Engineer: Which surface of the target does this minibinder cover?

Analyst: A helical stretch of the transcription elongation factor GreA from Mycoplasmatota, with exposed hydrophobic side chains flanked by glutamates and lysines. All structures and binding outcomes here are computed, not measured.

Engineer: The target sequence is: MEEKNKIYLTQETIKKYEEEKWHLINVERPAVILEIKEARQQGDLSENAEYDAAREKQGQIEDRITELENILSNAISIQESHSDKIGLGSVVRILNQSTGKERTFKIVGSFDTDPTQNKISYESPLAKSIIGFSKGDVVEIDAPDKYTTKILSVNDK

The two-helix binder starts as: RRRRRRRRRLRRLSFEIRSALYKAFMKELDASGDDGNREEAYKEMESIFKEFNELVEEILEKIR

Predicted starting complex, target first:
Amino acid sequence: MEEKNKIYLTQETIKKYEEEKWHLINVERPAVILEIKEARQQGDLSENAEYDAAREKQGQIEDRITELENILSNAISIQESHSDKIGLGSVVRILNQSTGKERTFKIVGSFDTDPTQNKISYESPLAKSIIGFSKGDVVEIDAPDKYTTKILSVNDK
Amino acid sequence: RRRRRRRRRLRRLSFEIRSALYKAFMKELDASGDDGNREEAYKEMESIFKEFNELVEEILEKIR
Repeated sequence: MEEKNKIYLTQETIKKYEEEKWHLINVERPAVILEIKEARQQGDLSENAEYDAAREKQGQIEDRITELENILSNAISIQESHSDKIGLGSVVRILNQSTGKERTFKIVGSFDTDPTQNKISYESPLAKSIIGFSKGDVVEIDAPDKYTTKILSVNDK
Repeated sequence: RRRRRRRRRLRRLSFEIRSALYKAFMKELDASGDDGNREEAYKEMESIFKEFNELVEEILEKIR
């Protein structure tokens, strides 16, 4: 099954990537282009190390710009989901019925995961199992050790 | 003989100017609070920087 090449990001992360891309384009790339031109003009001598370093830096800059353009052109902003059903961007509180423990987490795109802030990927087994369900639903989590959860709240409701 | 030192100094200055302009632009963009026009603002900045870069190259050619 082929997956779409979509990348789910918060608005904060999209803004950070846009800023990085434009800094590379307006500041870093012009500077390294001048470095290369100057090294070539001096460069019938063994100052190859300066030229080689500038060319390597140029390659890194161009590769990063291309990567950021791909990320941004495929980016879909995570926004608050509809409050009734679990979706991308939802804040969900669940009760693990096997352990009795509660968890609160936000479902985010793969680039925005952060275990320290309880942000889990929408591709994780837990998220995949509960997307589309609502408060009060009991859902079996499709994980190696199957367990059931009860959805306690969606977006604090 | 002194051309190489002047050219290196100009390149360093142009980098510092680009960095300062970028920082000023980003500060002004954040202060405006108009997130809906960020892409247009970035394209306008790119156009201004293109003109600046052409000027720097023109100067470098004159002192070759």

Each step changes the parent, the best binder so far. What about arginine 7 to methionine, arginine 11 to phenylalanine and valine 56 to isoleucine?

Analyst: Both first-helix arginines form salt bridges with target Glu38, while Val56 grazes target Leu34. The set is predicted to be very damaging, with no reliable pose. Losing both charge pairs may contribute.

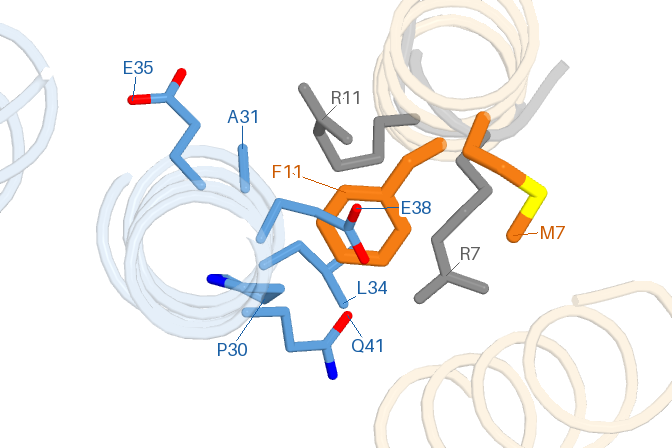
Arginine 11 to phenylalanine and arginine 7 to methionine, overlaid on the parent's pose, with old side chains gray, new ones orange and target residues, including Leu34 and Glu38, blue. Each close-up shows one of several predicted models, with close polar atoms joined by dashes; a bond that most other predictions lack is treated as absent in the text.

Engineer: And serine 19 to leucine?

Analyst: Ser19 only brushes target Val27. The calculation strongly disfavors leucine and settles on no pose, so space here may be limited.

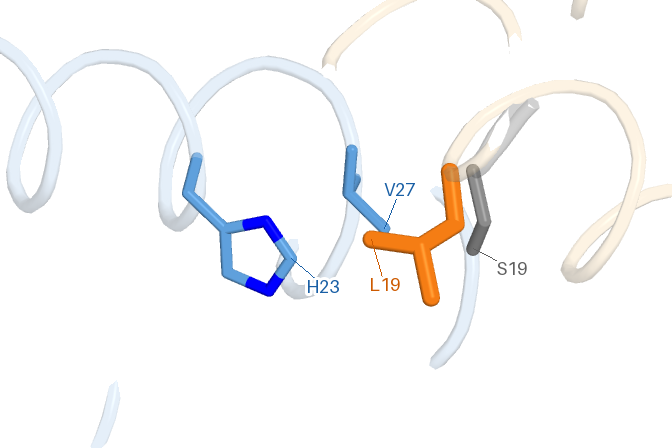
Serine 19 to leucine, beside target His23 and Val27.

Engineer: Methionine 26 to phenylalanine, with glutamate 46 to serine?

Analyst: Met26 rests against target Glu19, and Glu46 against target Trp22. The pair is expected to reduce affinity, and no dependable structure shows why.

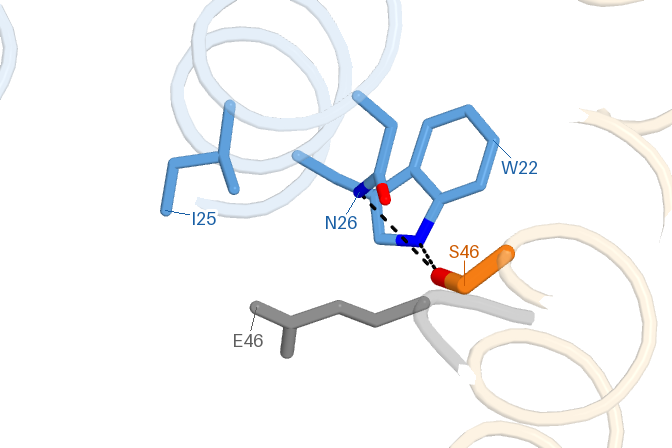
Glutamate 46 to serine, near target Trp22, Ile25 and Asn26.

Engineer: How about arginine 11 to isoleucine, methionine 26 to isoleucine and leucine 29 to valine?

Analyst: Arg11 lies across target Leu34 and Glu38, Met26 meets target Glu19, and Leu29 has no lasting contact. These changes are predicted to be harmless but no gain, so the parent stays. Both isoleucines keep the old packing, suggesting that the salt bridge from position 11 is dispensable.

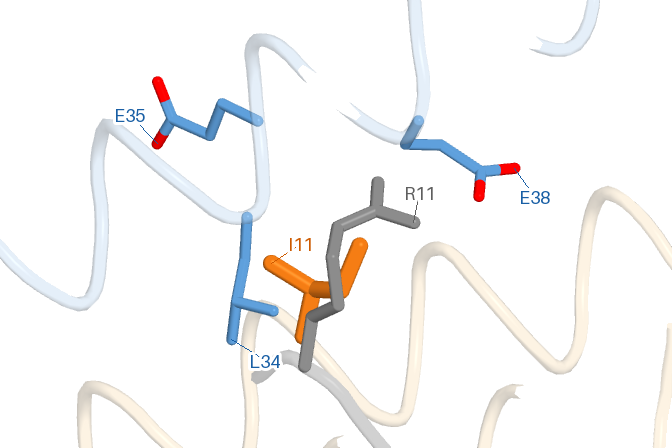
Arginine 11 to isoleucine, by target Leu34 and Glu38.

Engineer: What does methionine 26 to phenylalanine do alone?

Analyst: It replaces the flexible chain against target Glu19, and is predicted to be harmful. No clear pose emerges; perhaps a rigid ring fits poorly beside that glutamate.

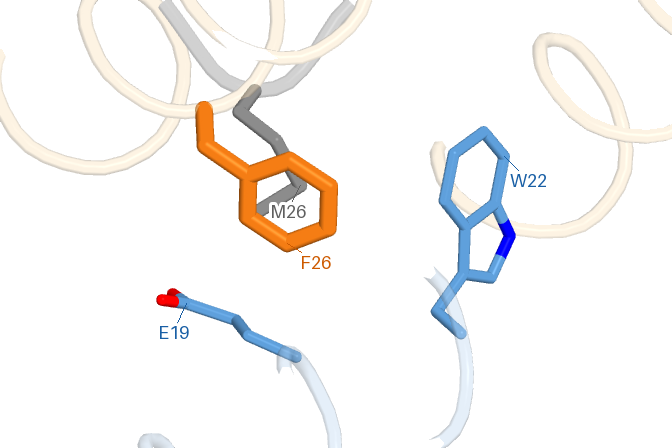
Methionine 26 to phenylalanine, near target Glu19 and Trp22.

Engineer: On the second helix, tyrosine 42 to arginine, glutamate 46 to leucine and glutamate 57 to tyrosine?

Analyst: Tyr42 and Glu46 touch target Trp22, and Glu57 pairs with target Lys37. By the model, this variant is far less likely to bind. Its placement is uncertain, but removing an aromatic contact and a salt bridge together could be costly.

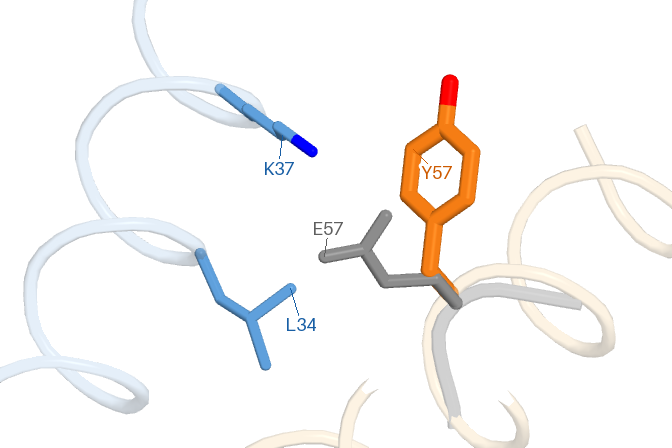
Glutamate 57 to tyrosine, overlaid on the parent's pose by target Leu34 and Lys37.

Engineer: Suppose arginine 11 to isoleucine and leucine 29 to valine come with glutamate 46 to serine?

Analyst: Arg11 contacts target Leu34 and Glu38, Glu46 contacts target Trp22, and Leu29 lacks a steady partner. This step is expected to enhance affinity and becomes the parent. Ile11 retains the packing, Val29 makes no regular contact, and Ser46 hydrogen-bonds to target Asn26. That bond may help, though no change is isolated.

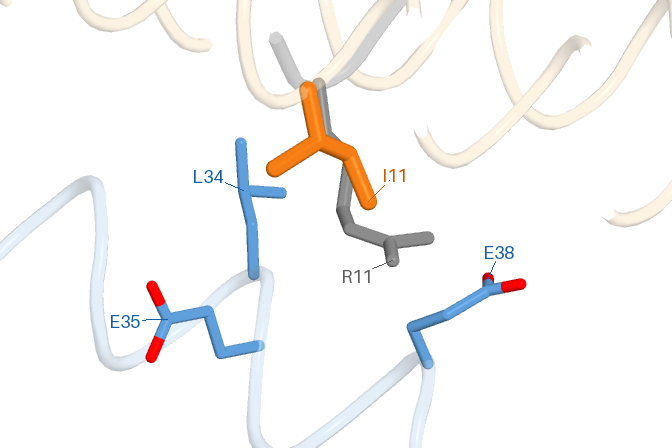
Arginine 11 to isoleucine, with target Leu34, Glu35 and Glu38.

Engineer: Arginine 8 to asparagine, plus arginine 18 to tyrosine?

Analyst: In this parent, Arg8 pairs with target Glu50, and Arg18 lies over target Val27 and Pro30. The calculation heavily disfavors the step. Asn8 meets target Glu35, Tyr18 skims target Asn26, and the binder shifts, losing the hydrogen bond from its Tyr22 to the backbone of target Glu19. One or both arginines may hold the helix in register.

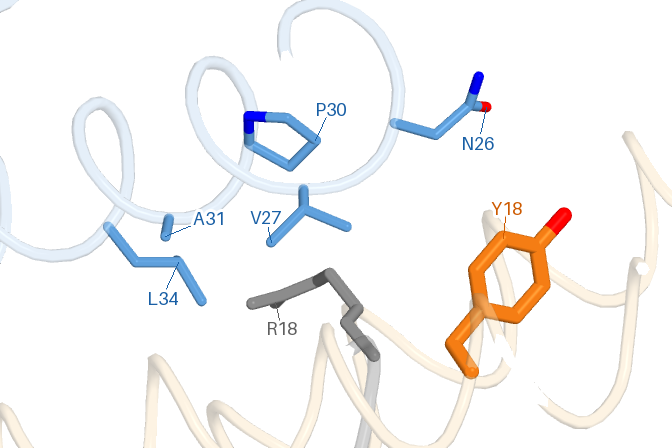
Arginine 18 to tyrosine, near target Asn26, Val27 and Pro30.

Engineer: What of arginine 7 to tyrosine, serine 19 to isoleucine and tyrosine 42 to tryptophan?

Analyst: Arg7 pairs with target Glu38, Ser19 grazes target Val27, and Tyr42 leans on target Glu18 and Trp22. Affinity is expected to fall sharply. Without a trustworthy pose, crowding and lost charge are only guesses.

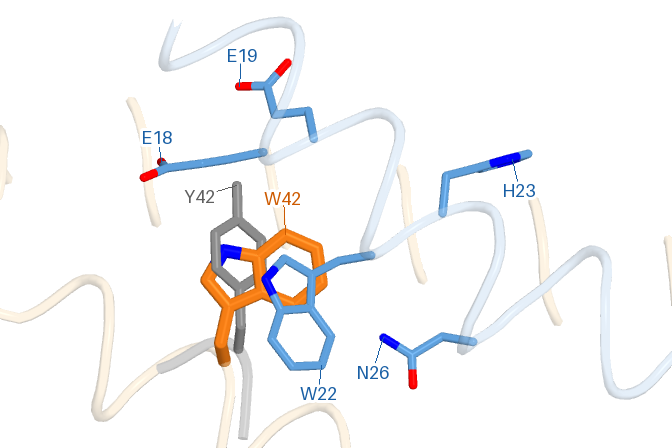
Tyrosine 42 to tryptophan, overlaid on the parent's pose by target Glu18 and Trp22.

Engineer: And aspartate 30 to arginine?

Analyst: Asp30 pairs with target Lys15 but sits near the like charge of target Glu19. The reversal is predicted to be advantageous and is carried forward. Arg30 forms a salt bridge with Glu19, probably turning repulsion into attraction.

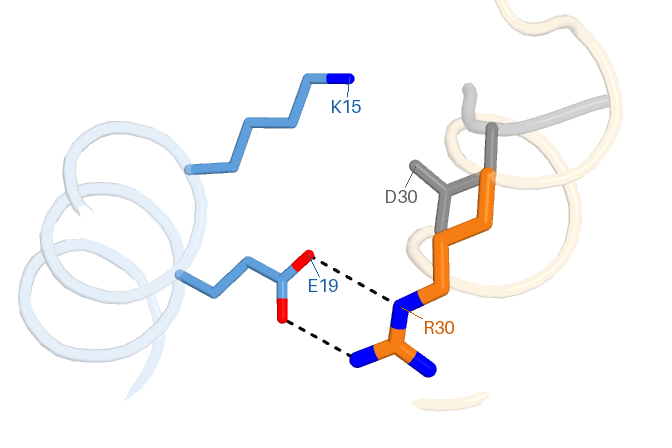
Aspartate 30 to arginine, beside target Lys15 and Glu19.

Engineer: Serine 19 to methionine, with arginine 38 to asparagine?

Analyst: Ser19 brushes target Val27; binder Arg38 lies against target Lys15 and pairs with target Glu18. The combination is predicted to be very harmful. Met19 reaches target His23 and Val27, but Asn38 loses hold, and binder Tyr22 loses its backbone partner at target Glu19. The added packing apparently cannot repay those losses.

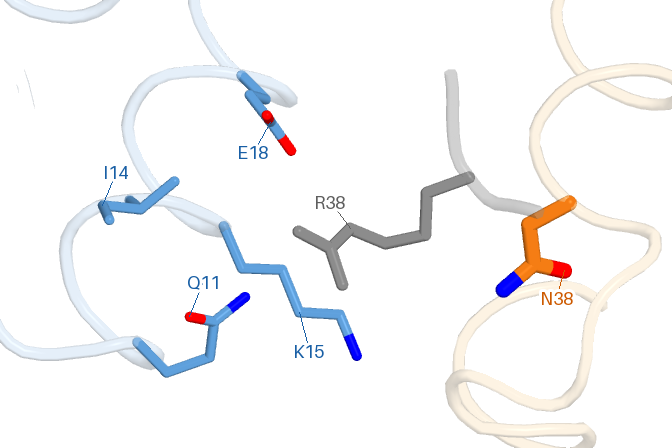
Arginine 38 to asparagine, near target Lys15 and Glu18.

Engineer: How do methionine 26 to leucine and phenylalanine 49 to tryptophan fare?

Analyst: Met26 touches target Glu19, and Phe49 target Asn26. Binding becomes much less likely, by the model. There is no reliable pose to show which change is responsible.

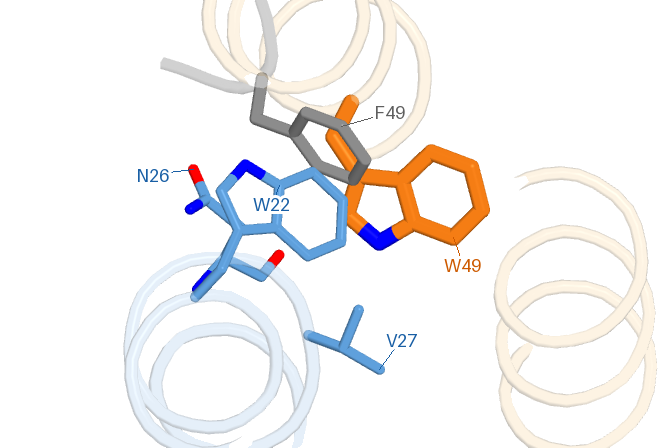
Phenylalanine 49 to tryptophan, by target Trp22, Asn26 and Val27.

Engineer: Phenylalanine 15 to histidine, with serine 46 to phenylalanine?

Analyst: Phe15 covers target Val27 and Ala31; Ser46 touches target Trp22 and bonds to target Asn26. The calculation favors this pair, making it the parent. His15 keeps the packing and adds a hydrogen bond to target Glu28, while Phe46 trades its bond for hydrophobic contact spanning target Trp22 and Ile25. Either could explain the gain.

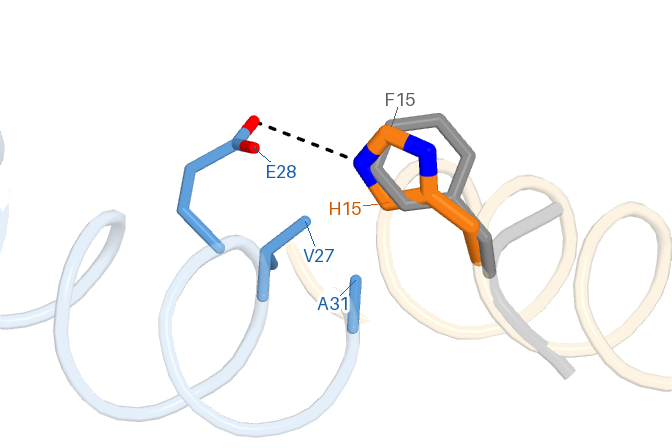
Phenylalanine 15 to histidine, beside target Val27, Glu28 and Ala31.

Engineer: What about isoleucine 11 to phenylalanine, arginine 18 to tryptophan and phenylalanine 46 to valine?

Analyst: On the target, these positions respectively cover Leu34 and Glu38, Val27 and Pro30, and Trp22 and Ile25. The step is predicted to be severely damaging and leaves no convincing pose, possibly because three packing sites change shape at once.

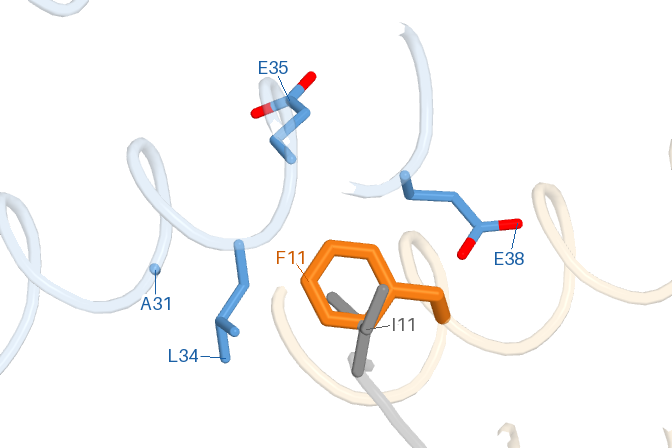
Isoleucine 11 to phenylalanine, near target Leu34 and Glu38.

Engineer: Isoleucine 11 to proline, arginine 18 to phenylalanine and methionine 26 to isoleucine?

Analyst: Ile11 meets target Leu34 and Glu38, Arg18 target Val27 and Pro30, and Met26 target Glu19. A large reduction in affinity is expected. The pose is unresolved; proline may disrupt the first helix, though its effect is not isolated.

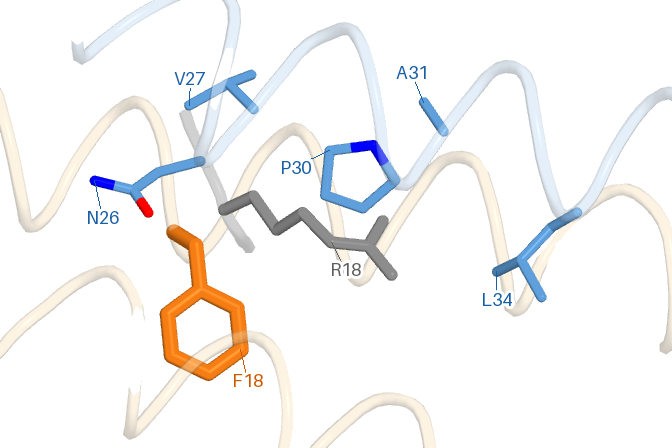
Arginine 18 to phenylalanine, overlaid on the parent's pose by target Val27 and Pro30.

Engineer: And histidine 15 to asparagine, arginine 18 to valine and arginine 64 to tyrosine?

Analyst: His15 and Arg18 share the patch around target Val27, and the terminal Arg64 hydrogen-bonds to target Gln41. The calculation strongly disfavors the set and gives no firm placement. Shorter side chains might leave that patch uncovered.

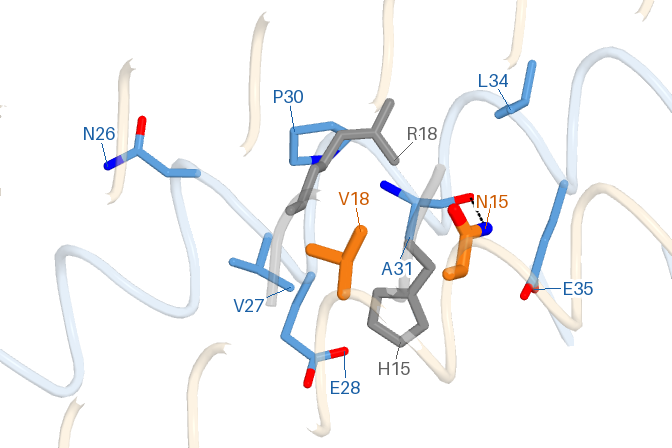
Histidine 15 to asparagine and arginine 18 to valine, near target Val27, Glu28 and Pro30.

Engineer: Glutamate 57 to aspartate?

Analyst: Glu57 touches target Leu34 and pairs with target Lys37. The change is predicted to be tolerated, without benefit, so the parent stands. Asp57 keeps the salt bridge but not the packing, suggesting that reach matters little here.

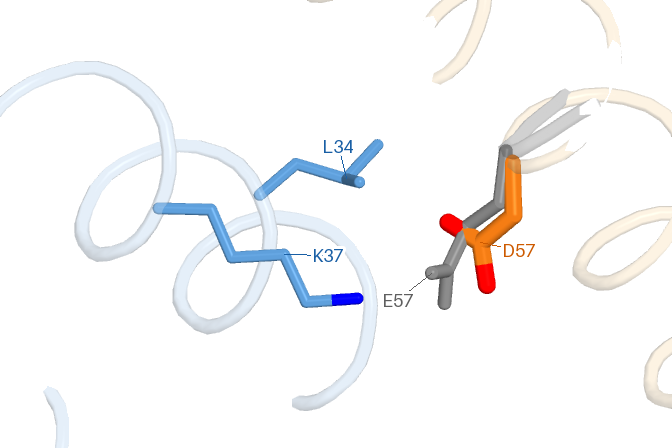
Glutamate 57 to aspartate, beside target Leu34 and Lys37.

Engineer: Isoleucine 11 to phenylalanine, with tyrosine 42 to leucine?

Analyst: Ile11 sits on target Leu34 and Glu38, and Tyr42 on target Glu18 and Trp22. This is predicted to be highly harmful. Phe11 meets target Leu34 and Glu35, Leu42 keeps only Trp22, and binder Arg7 and Arg8 stop packing against Glu38. Both ends of the interface may loosen.

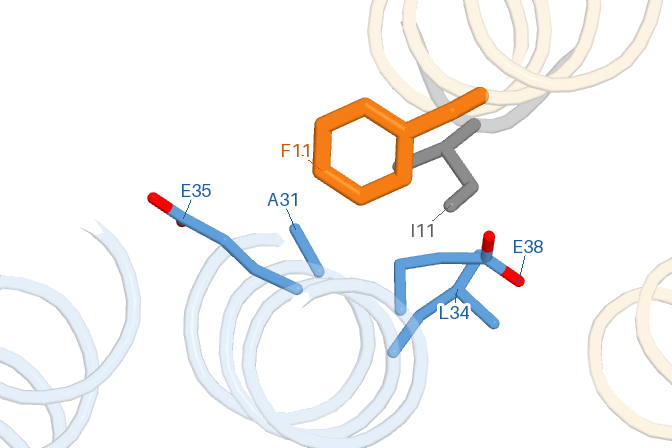
Isoleucine 11 to phenylalanine, with target Leu34, Glu35 and Glu38.

Engineer: Which design comes out best overall?

Analyst: The current parent, which the model finds far more likely to bind than the start: RRRRRRRRRLIRLSHEIRSALYKAFMKEVRASGDDGNREEAYKEMFSIFKEFNELVEEILEKIR

It carries Ile11, His15, Val29, Arg30 and Phe46, and its interface is confidently predicted.

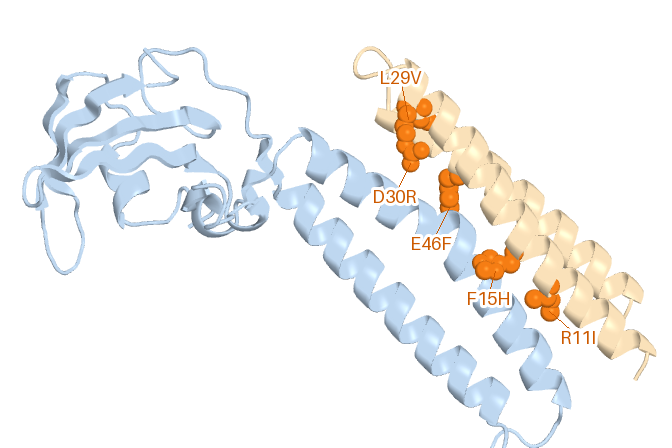
The final complex, target pale blue and binder pale orange, with side chains that differ from the start as orange spheres.

Engineer: So what does this target want from a binder?

Analyst: The predictions favor central packing with complementary charges at the edges. Centrally, that means binder Ile11 on target Leu34, a hydrogen-bonding ring at 15 near target Glu28, Arg18 over target Val27 and Pro30, and aromatics at 22, 42 and 46 around target Trp22. At the edges, binder arginines 7, 8, 30 and 38 meet target glutamates, and either acid at 57 serves target Lys37.

The predictions argue against leucine at binder position 19, phenylalanine at 26, and an acid at 30 facing target Glu19. Phenylalanine at 11 and replacements of Arg18 or Tyr42 also look unfavorable, though that evidence comes only from combined changes.